# Fitting a nanobody to an HD domain protein

The surface this nanobody covers on its target, an HD domain protein, is part helix and part loop. Leucines and tyrosines form a greasy patch, bordered by an aspartate, a lysine and several serines.

Target sequence: MNTNALVKDTLFKMIRYFGNDVKRINHAMKVHTFAKAIGESETISDNQLQLLEVAAILHDIGIKESERKYNSSSGTHQEIEGPPIARELLSDFQLESEIVDRICYLIGNHHTYSNVDGIDFQILIEADLLVNIFEDSLSEQAIKLLKEKYFKTKAGIVILECMYGVH

Starting nanobody: EVQLVESGGGLVQTGGSLRLSCTASGSMNVFYKMGWYRQVPGTQYELVAGIDSRGSTNYEDSVKGRFTISRDNAKNTLYLQMNSLKPEDTGMYYCAGWLLRFLLLSWGQGTQVTVSS

Here is the predicted structure of the unmutated complex.
């Protein structure tokens, strides 16, 4: 399956899964765009980029089930519920099991920053943070702290500084 | 790192009141939300009360109407006013602050509340 078709089909599966939850769909699309831009700028391999783009599109897929089961969208509950849903959505694509396992690992740990174990994971959290800073209306002091603690890629830092005026 | 230090715990009789304080070592403006958790002996941690950066509050059902969370940004202090205390409120109370809705930044060492019969 070529990279463009996989990413497009994953996007449509995510949209169909969330339905009229436009806020969740828009969030996933913004995170995907930042993850792609950072990944391309950091010159990761084409295979890593494909994996990252799919993970970014699906990273919050567990929120709907988390809210249903636990009346909660906590990071821990989302991390529990996301991987099985992602595995089902990806089942049609005949992906290598190692690729699906990695995507599910990223989804299952994307709010647990102590577990960052690769450049794909690092880019995903930076992309997610770039979107959440605006959505949660973080203060300048909070943005500076986020930069210091969690931003590591050159491209992610440049984007953050441009968007939010922090240095 | 912003540190959180709780105070104001102690021994109180049923029906009494306590006010817990949580002082931040830096500006509380870094926190998207803050809250009080407790651990009653032999149980899991539970959220007692929370307050977000807009001042919106939420409470666990068992404390609604008895506890009030508030913040004083000028003093970098979060408060929990606890009224009509019951023995089942006995536990260790912790202050916590999140940088994002899911990202815990700071968690204090706790202050003991003991409610006697």
């Amino acid at each position: 399956m070529n990279t463009n078709a996989l990413v497009k089909d994953t996007l449509f599966k995510m949209i169909r899964y969330f339905g009229n939850d436009v806020k969740r769909i828009n969030h996933a699309m913004k995170v995907h765009t930042f993850a792609k831009a950072i990944g391309e700028s950091e010159t990761i391999s084409d295979n890593q980029l494909q994996l990252l783009e799919v993970a970014a599109i699906l990273h919050d897929i567990g929120i709907k089930e988390s809210e249903r089961k636990y009346n909660s969208s906590s990071g821990t509950h989302q991390e529990i519920e996301g991987p099985p849903i992602a595995r089902e959505l990806l089942s049609d694509f005949q992906l290598e099991s190692e690729i699906v396992d990695r995507i599910c690992y990223l989804i299952g740990n994307h709010h647990t920053y102590s577990n960052v174990d690769g450049i794909d994971f690092q880019i995903l959290i930076e992309a997610d943070l770039l979107v959440n800073i605006f959505e949660d209306s973080l203060s300048e002091q909070a943005i500076k702290l986020l930069k210091e603690k969690y931003f590591k890629t050159k491209a992610g830092i440049v984007i953050l500084e441009c968007m939010y005026g922090v240095h | 790192e912003v540190q959180l230090v709780e105070s104001g715990g102690g021994l109180v009789q049923t029906g009494g009141s306590l006010r817990l304080s949580c002082t931040a070592s830096g500006s509380m403006n870094v926190f998207y939300k803050m809250g009080w958790y407790r651990q009653v002996p032999g149980t899991q941690y539970e959220l007692v009360a929370g307050i977000d950066s807009r001042g919106s509050t939420n409470y666990e059902d068992s404390v609604k109407g008895r506890f009030t969370i508030s913040r004083d940004n000028a003093k970098n202090t979060l408060y929990l006013q606890m009224n009509s205390l019951k023995p089942e409120d006995t536990g260790m109370y912790y202050c916590a602050g999140w940088l994002l809705r899911f990202l815990l930044l700071s968690w204090g060492q706790g202050t003991q509340v003991t409610v006697s019969s």

Nothing here has been tested at the bench: all structures and binding effects are a model's predictions. Residues are numbered sequentially along each chain, without an antibody numbering scheme.

At the start, the nanobody's CDR3 loop reaches from target H111 and Y113 across to D136 and the helix bearing L145, L146, K149 and Y150. CDR1 lies along target D136 to A142. Each mutant is built on, and compared with, the best design so far, the incumbent.

## 1. What does R101→Y do in CDR3?

Result: predicted binding is about the same. The arginine's salt bridge to target D136 goes, but so does its proximity to the like-charged target R24. Tyrosine hydrogen-bonds to target Q78, and binder F102 picks up target Y113. These changes plausibly cancel, and the starting design stays.

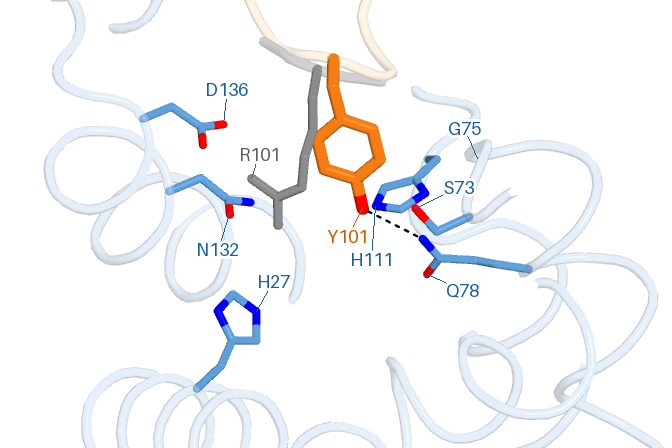
R101→Y near target Q78 and D136, with the old side chain gray, the new one orange and target residues blue. Only one of the repeated predictions is pictured each time, with dashes for its possible hydrogen bonds; a bond that most other predictions lack is treated as absent in the text.

## 2. What about L105→D, further along CDR3?

Result: the mutant is predicted to bind more tightly and becomes the incumbent. Leucine rested against target L145 and K149. Aspartate stays against K149, adding a salt bridge to it and a hydrogen bond to target Y150. These appear to outweigh the contacts lost, including binder N29's hydrogen bond to target S139.

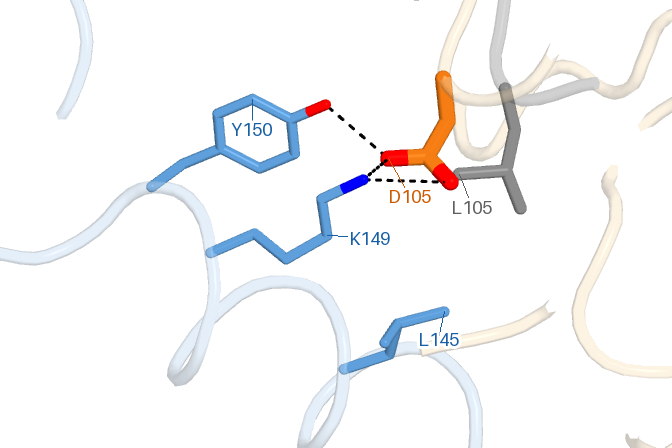
L105→D with target L145, K149 and Y150.

## 3. How does M28→I fare in CDR1?

Result: the modelled interaction is essentially unchanged. Neither side chain makes lasting contact with the target, and methionine stays.

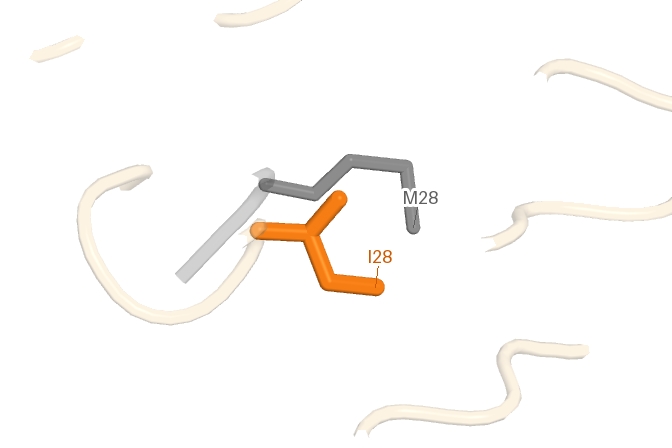
M28→I, with no target residue near enough to draw.

## 4. What happens with F102→G in CDR3?

Result: a large predicted loss. Phenylalanine lay against target H111, and the mutant cannot be placed reliably. Glycine removes the ring and loosens the backbone, and either could be responsible.

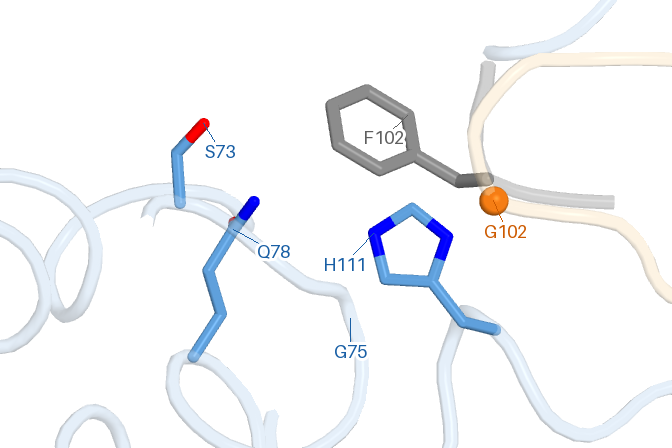
F102→G with target S73, G75, Q78 and H111.

## 5. How does CDR3 take R101→Q + L103→F?

Result: this mutant is predicted to bind far more weakly. In the incumbent, R101 pairs with target D136 and L103 touches target Y113 and Y150. The mutant has no dependable binding geometry, and neither mutation can be blamed individually.

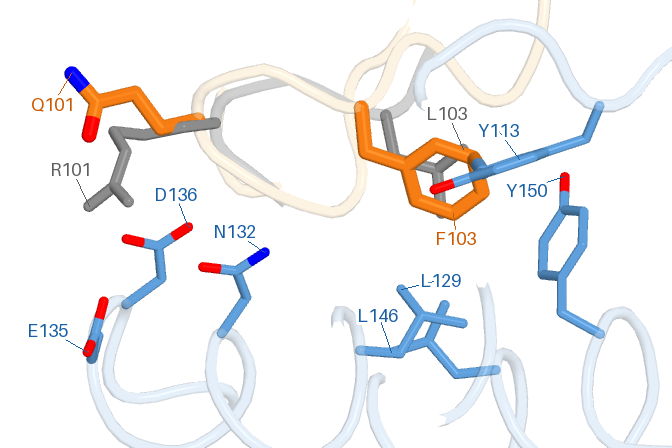
R101→Q + L103→F with target Y113, D136 and Y150.

## 6. And R101→I by itself?

Result: the modelled interaction gets much weaker, and the nanobody's position becomes uncertain. Isoleucine cannot form the salt bridge to target D136. Tyrosine gave that up without a net penalty, so the trouble may be isoleucine's branched shape or its inability to offer a substitute hydrogen bond.

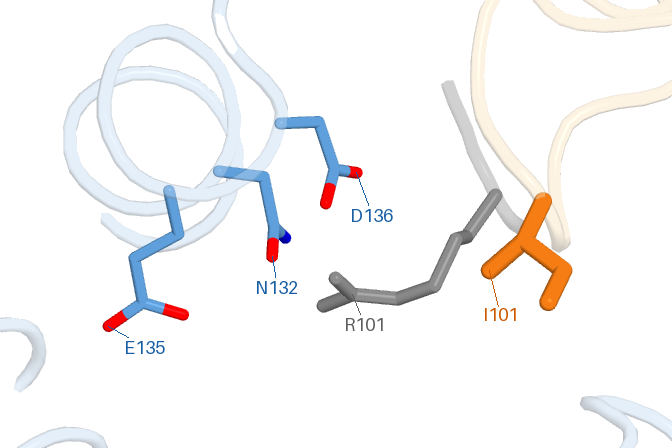
R101→I with target N132, E135 and D136.

## 7. What comes of L99→S + L100→K in CDR3?

Result: the pair is expected to hurt binding badly. Binder L99 covered target L145 and L146, while binder L100 met target N132, D136, L138 and L146. No convincing complex emerges for the mutant. A small polar residue and a charged one probably suit this leucine-rich patch poorly.

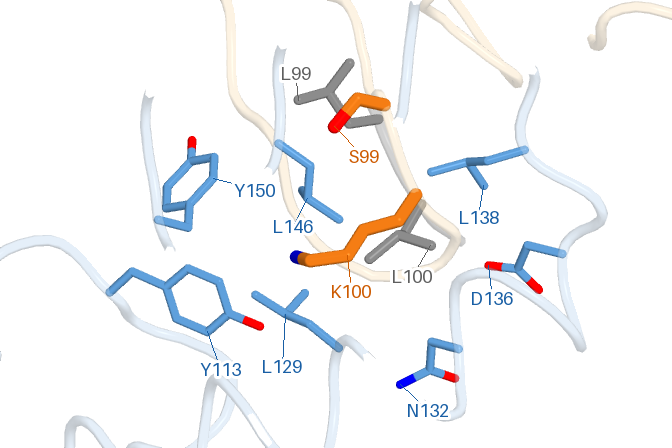
L99→S + L100→K laid onto the earlier design's pose, with target L129, L138 and L146.

## 8. What about S53→N + L103→Q, in CDR2 and CDR3?

Result: a predicted gain, and both mutations enter the incumbent. Serine had no stable contact, whereas N53 hydrogen-bonds to the backbone of target D136 and S137. Q103 keeps leucine's contact with target Y113, leaves Y150 and bonds to the backbone of H111. Amides are natural partners for exposed backbone, though the credit cannot be divided between the two.

The nanobody also shifts. Its S27 and N29 now hydrogen-bond to target Q141 and S139, and its L100 sits among target Y113, L129, L146 and Y150.

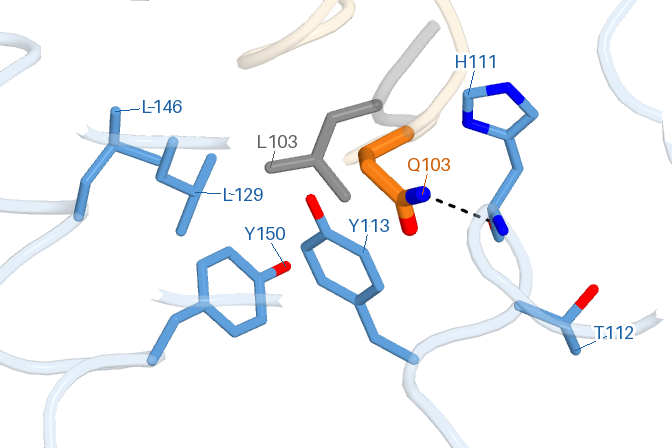
L103→Q with target H111, Y113 and Y150.

## 9. What does N29→S + V30→I do in CDR1?

Result: predicted affinity holds roughly level, so the incumbent stays. Serine preserves the backbone hydrogen bond with target S139. Isoleucine touches target Q141 where valine touched A142 and L145, apparently an even trade.

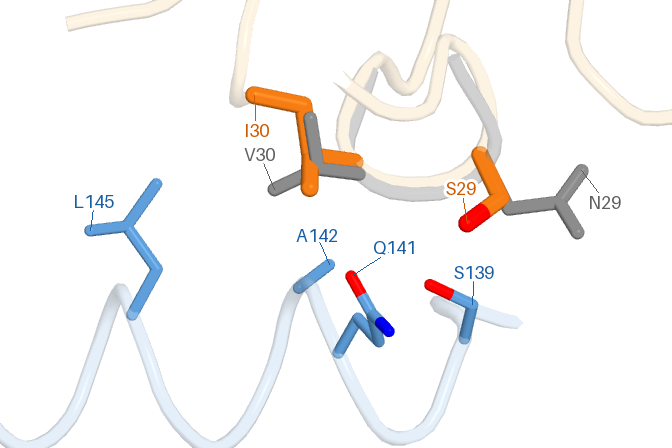
N29→S + V30→I with target S139, Q141, A142 and L145.

## 10. How does R101→H compare?

Result: the mutant is predicted to bind more weakly. Histidine still touches target D136, but a hydrogen bond replaces the salt bridge. Binder F102 also loses target S74 and G75, and binder L99 loses target K149. A shorter, mostly neutral side chain seems only a partial substitute here.

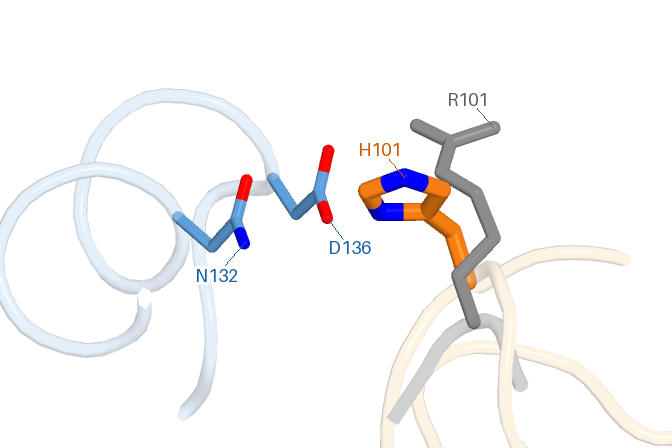
R101→H with target N132 and D136.

## 11. What is the effect of V30→F in CDR1?

Result: a predicted loss. The ring keeps valine's contacts with target A142 and L145 and adds Q141. However, binder S27 loses its hydrogen bond to target Q141, and binder D105 its salt bridge to target K149. The extra packing apparently fails to repay those polar losses.

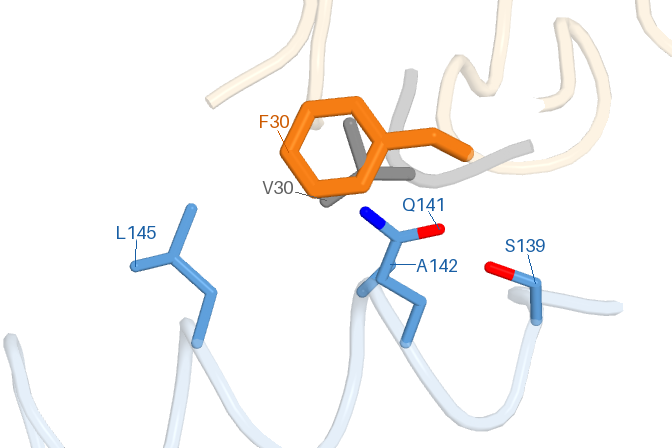
V30→F with target Q141, A142 and L145.

## 12. What follows from Y32→R + N53→I, in CDR1 and CDR2?

Result: modelled binding weakens sharply, with no trustworthy placement of the nanobody. Binder Y32 lay against target D136 and L138, and binder N53 bonded to the nearby target backbone. Losing the aromatic ring, the amide or both could account for the drop.

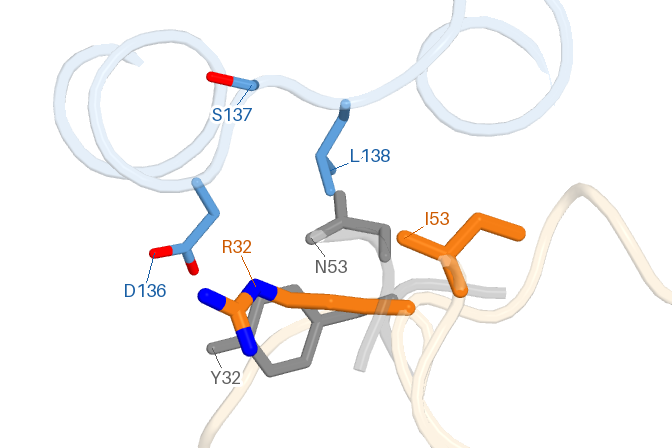
Y32→R + N53→I with target D136, S137 and L138.

## 13. What about two histidines, N53→H + L100→H?

Result: binding is expected to be far weaker. H53 keeps the bond to target D136's backbone but drops S137. H100 retains most of leucine's neighbours and hydrogen-bonds to target Y113, but leaves Y150. Binder Q103 also loses its bond to target H111. Placing a polar ring in a greasy pocket may be costly, although this mutant does not isolate that effect.

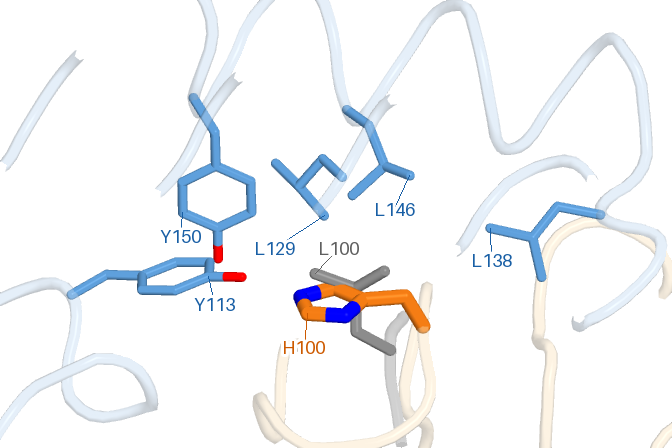
L100→H with target Y113, L129, L146 and Y150.

## 14. How does Y32→H fare in CDR1?

Result: a large predicted loss. Histidine touches target D136 and L138 just as tyrosine does, and binder L99 even gains target L146. The contacts do not explain this one.

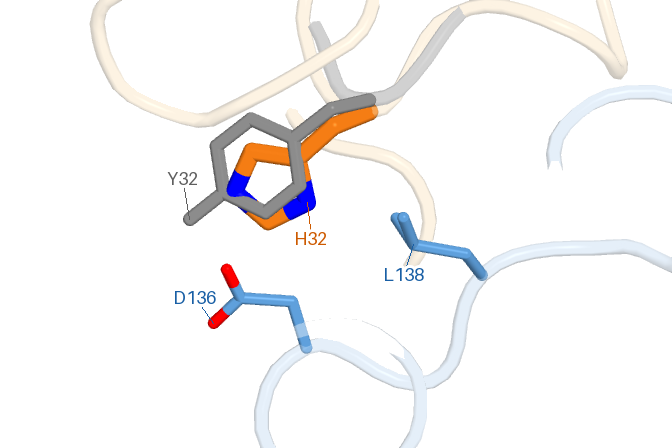
Y32→H with target D136 and L138.

## 15. What does N29→S do alone?

Result: there is no appreciable change in predicted binding, and asparagine stays. Serine keeps the backbone hydrogen bond with target S139 and adds a bond to Q141. An extra hydrogen bond need not help, perhaps because water already satisfies both partners when they are apart.

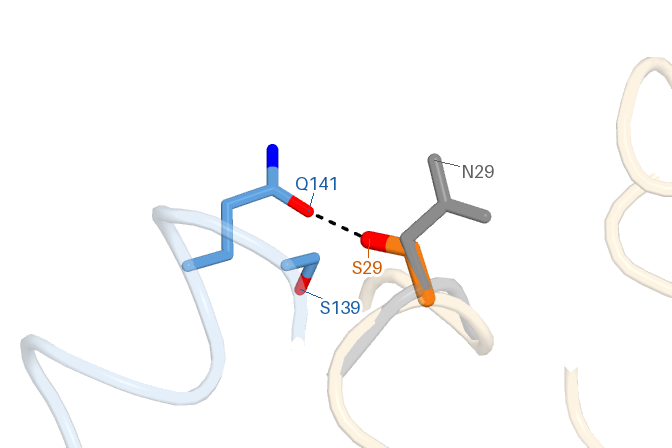
N29→S with target S139 and Q141.

## 16. What happens with Y32→V + L100→F?

Result: the mutant is predicted to bind much more weakly, and how it sits is unclear. Valine may be too short to cover target D136 and L138, while phenylalanine may crowd the pocket leucine filled. The two effects cannot be separated.

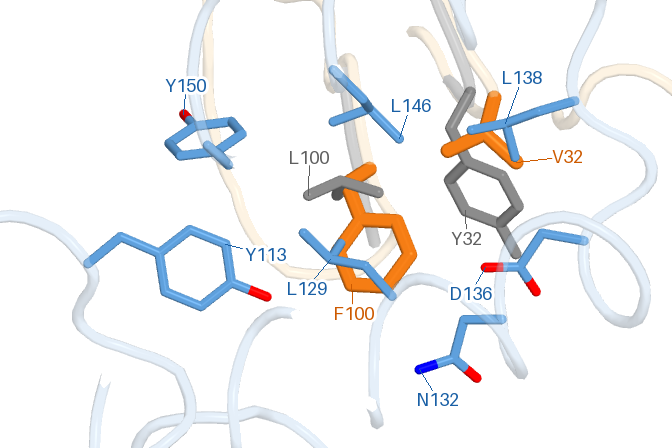
Y32→V + L100→F with target Y113, L129, D136 and L138.

## 17. How does CDR3 respond to F102→P?

Result: the modelled interaction gets far weaker. The incumbent's ring spans target S73, S74, G75 and H111, and the proline mutant yields no reliable complex. Flexible glycine and rigid proline both fare badly, suggesting that the missing ring matters, though either could also distort the loop.

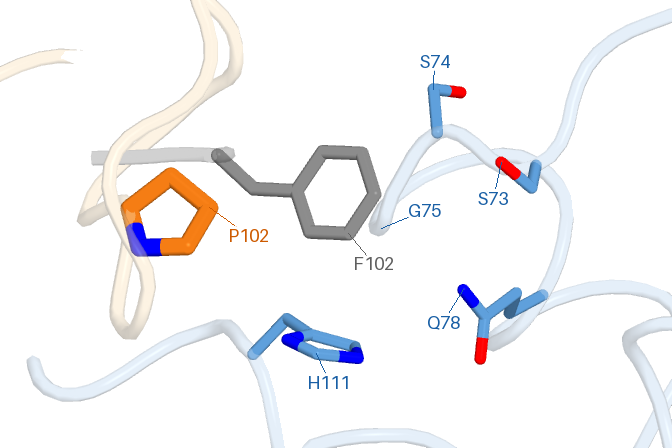
F102→P with target S73, S74, G75 and H111.

## What this target wants

The best design carries S53→N + L103→Q + L105→D. It is predicted to bind far more tightly than the starting nanobody, with moderate confidence in the modelled interface.

Final nanobody: EVQLVESGGGLVQTGGSLRLSCTASGSMNVFYKMGWYRQVPGTQYELVAGIDNRGSTNYEDSVKGRFTISRDNAKNTLYLQMNSLKPEDTGMYYCAGWLLRFQLDSWGQGTQVTVSS

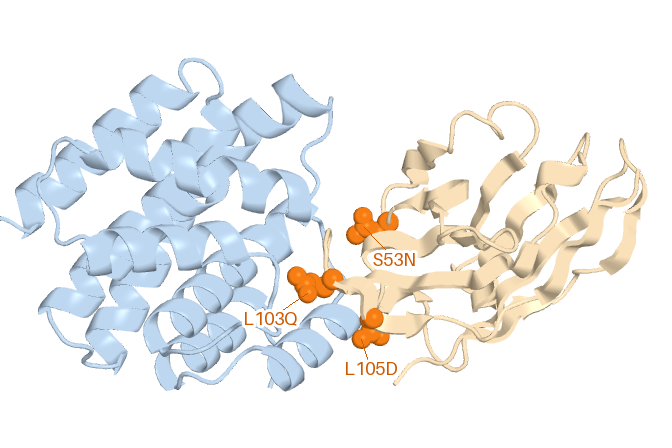
The final complex, with the target pale blue, the binder pale orange and side chains that differ from the start as orange spheres.

The predictions favor a hydrophobic centre. Binder L99 lies on target L145 and K149, and binder L100 fills the pocket of target Y113, L129, L146 and Y150, although both leucines were changed only in double mutants. Single mutations support large aromatics at two binder positions: F102 against target S73 to G75 and H111, and Y32 against target D136 and L138.

Around that centre, they favor matched polar groups. These are an acid at binder 105 for target K149, and amides at binder 53 and 103, introduced together, for the target's backbone. Arginine at binder 101 suits target D136, though tyrosine does about as well in the starting design.

The changes to avoid, on these predictions, are glycine or proline at binder 102, histidine at 32, isoleucine or histidine at 101, phenylalanine at 30, and probably polar residues at 99 and 100. The conservative swaps tried at binder 28 to 30 are expected to make little difference.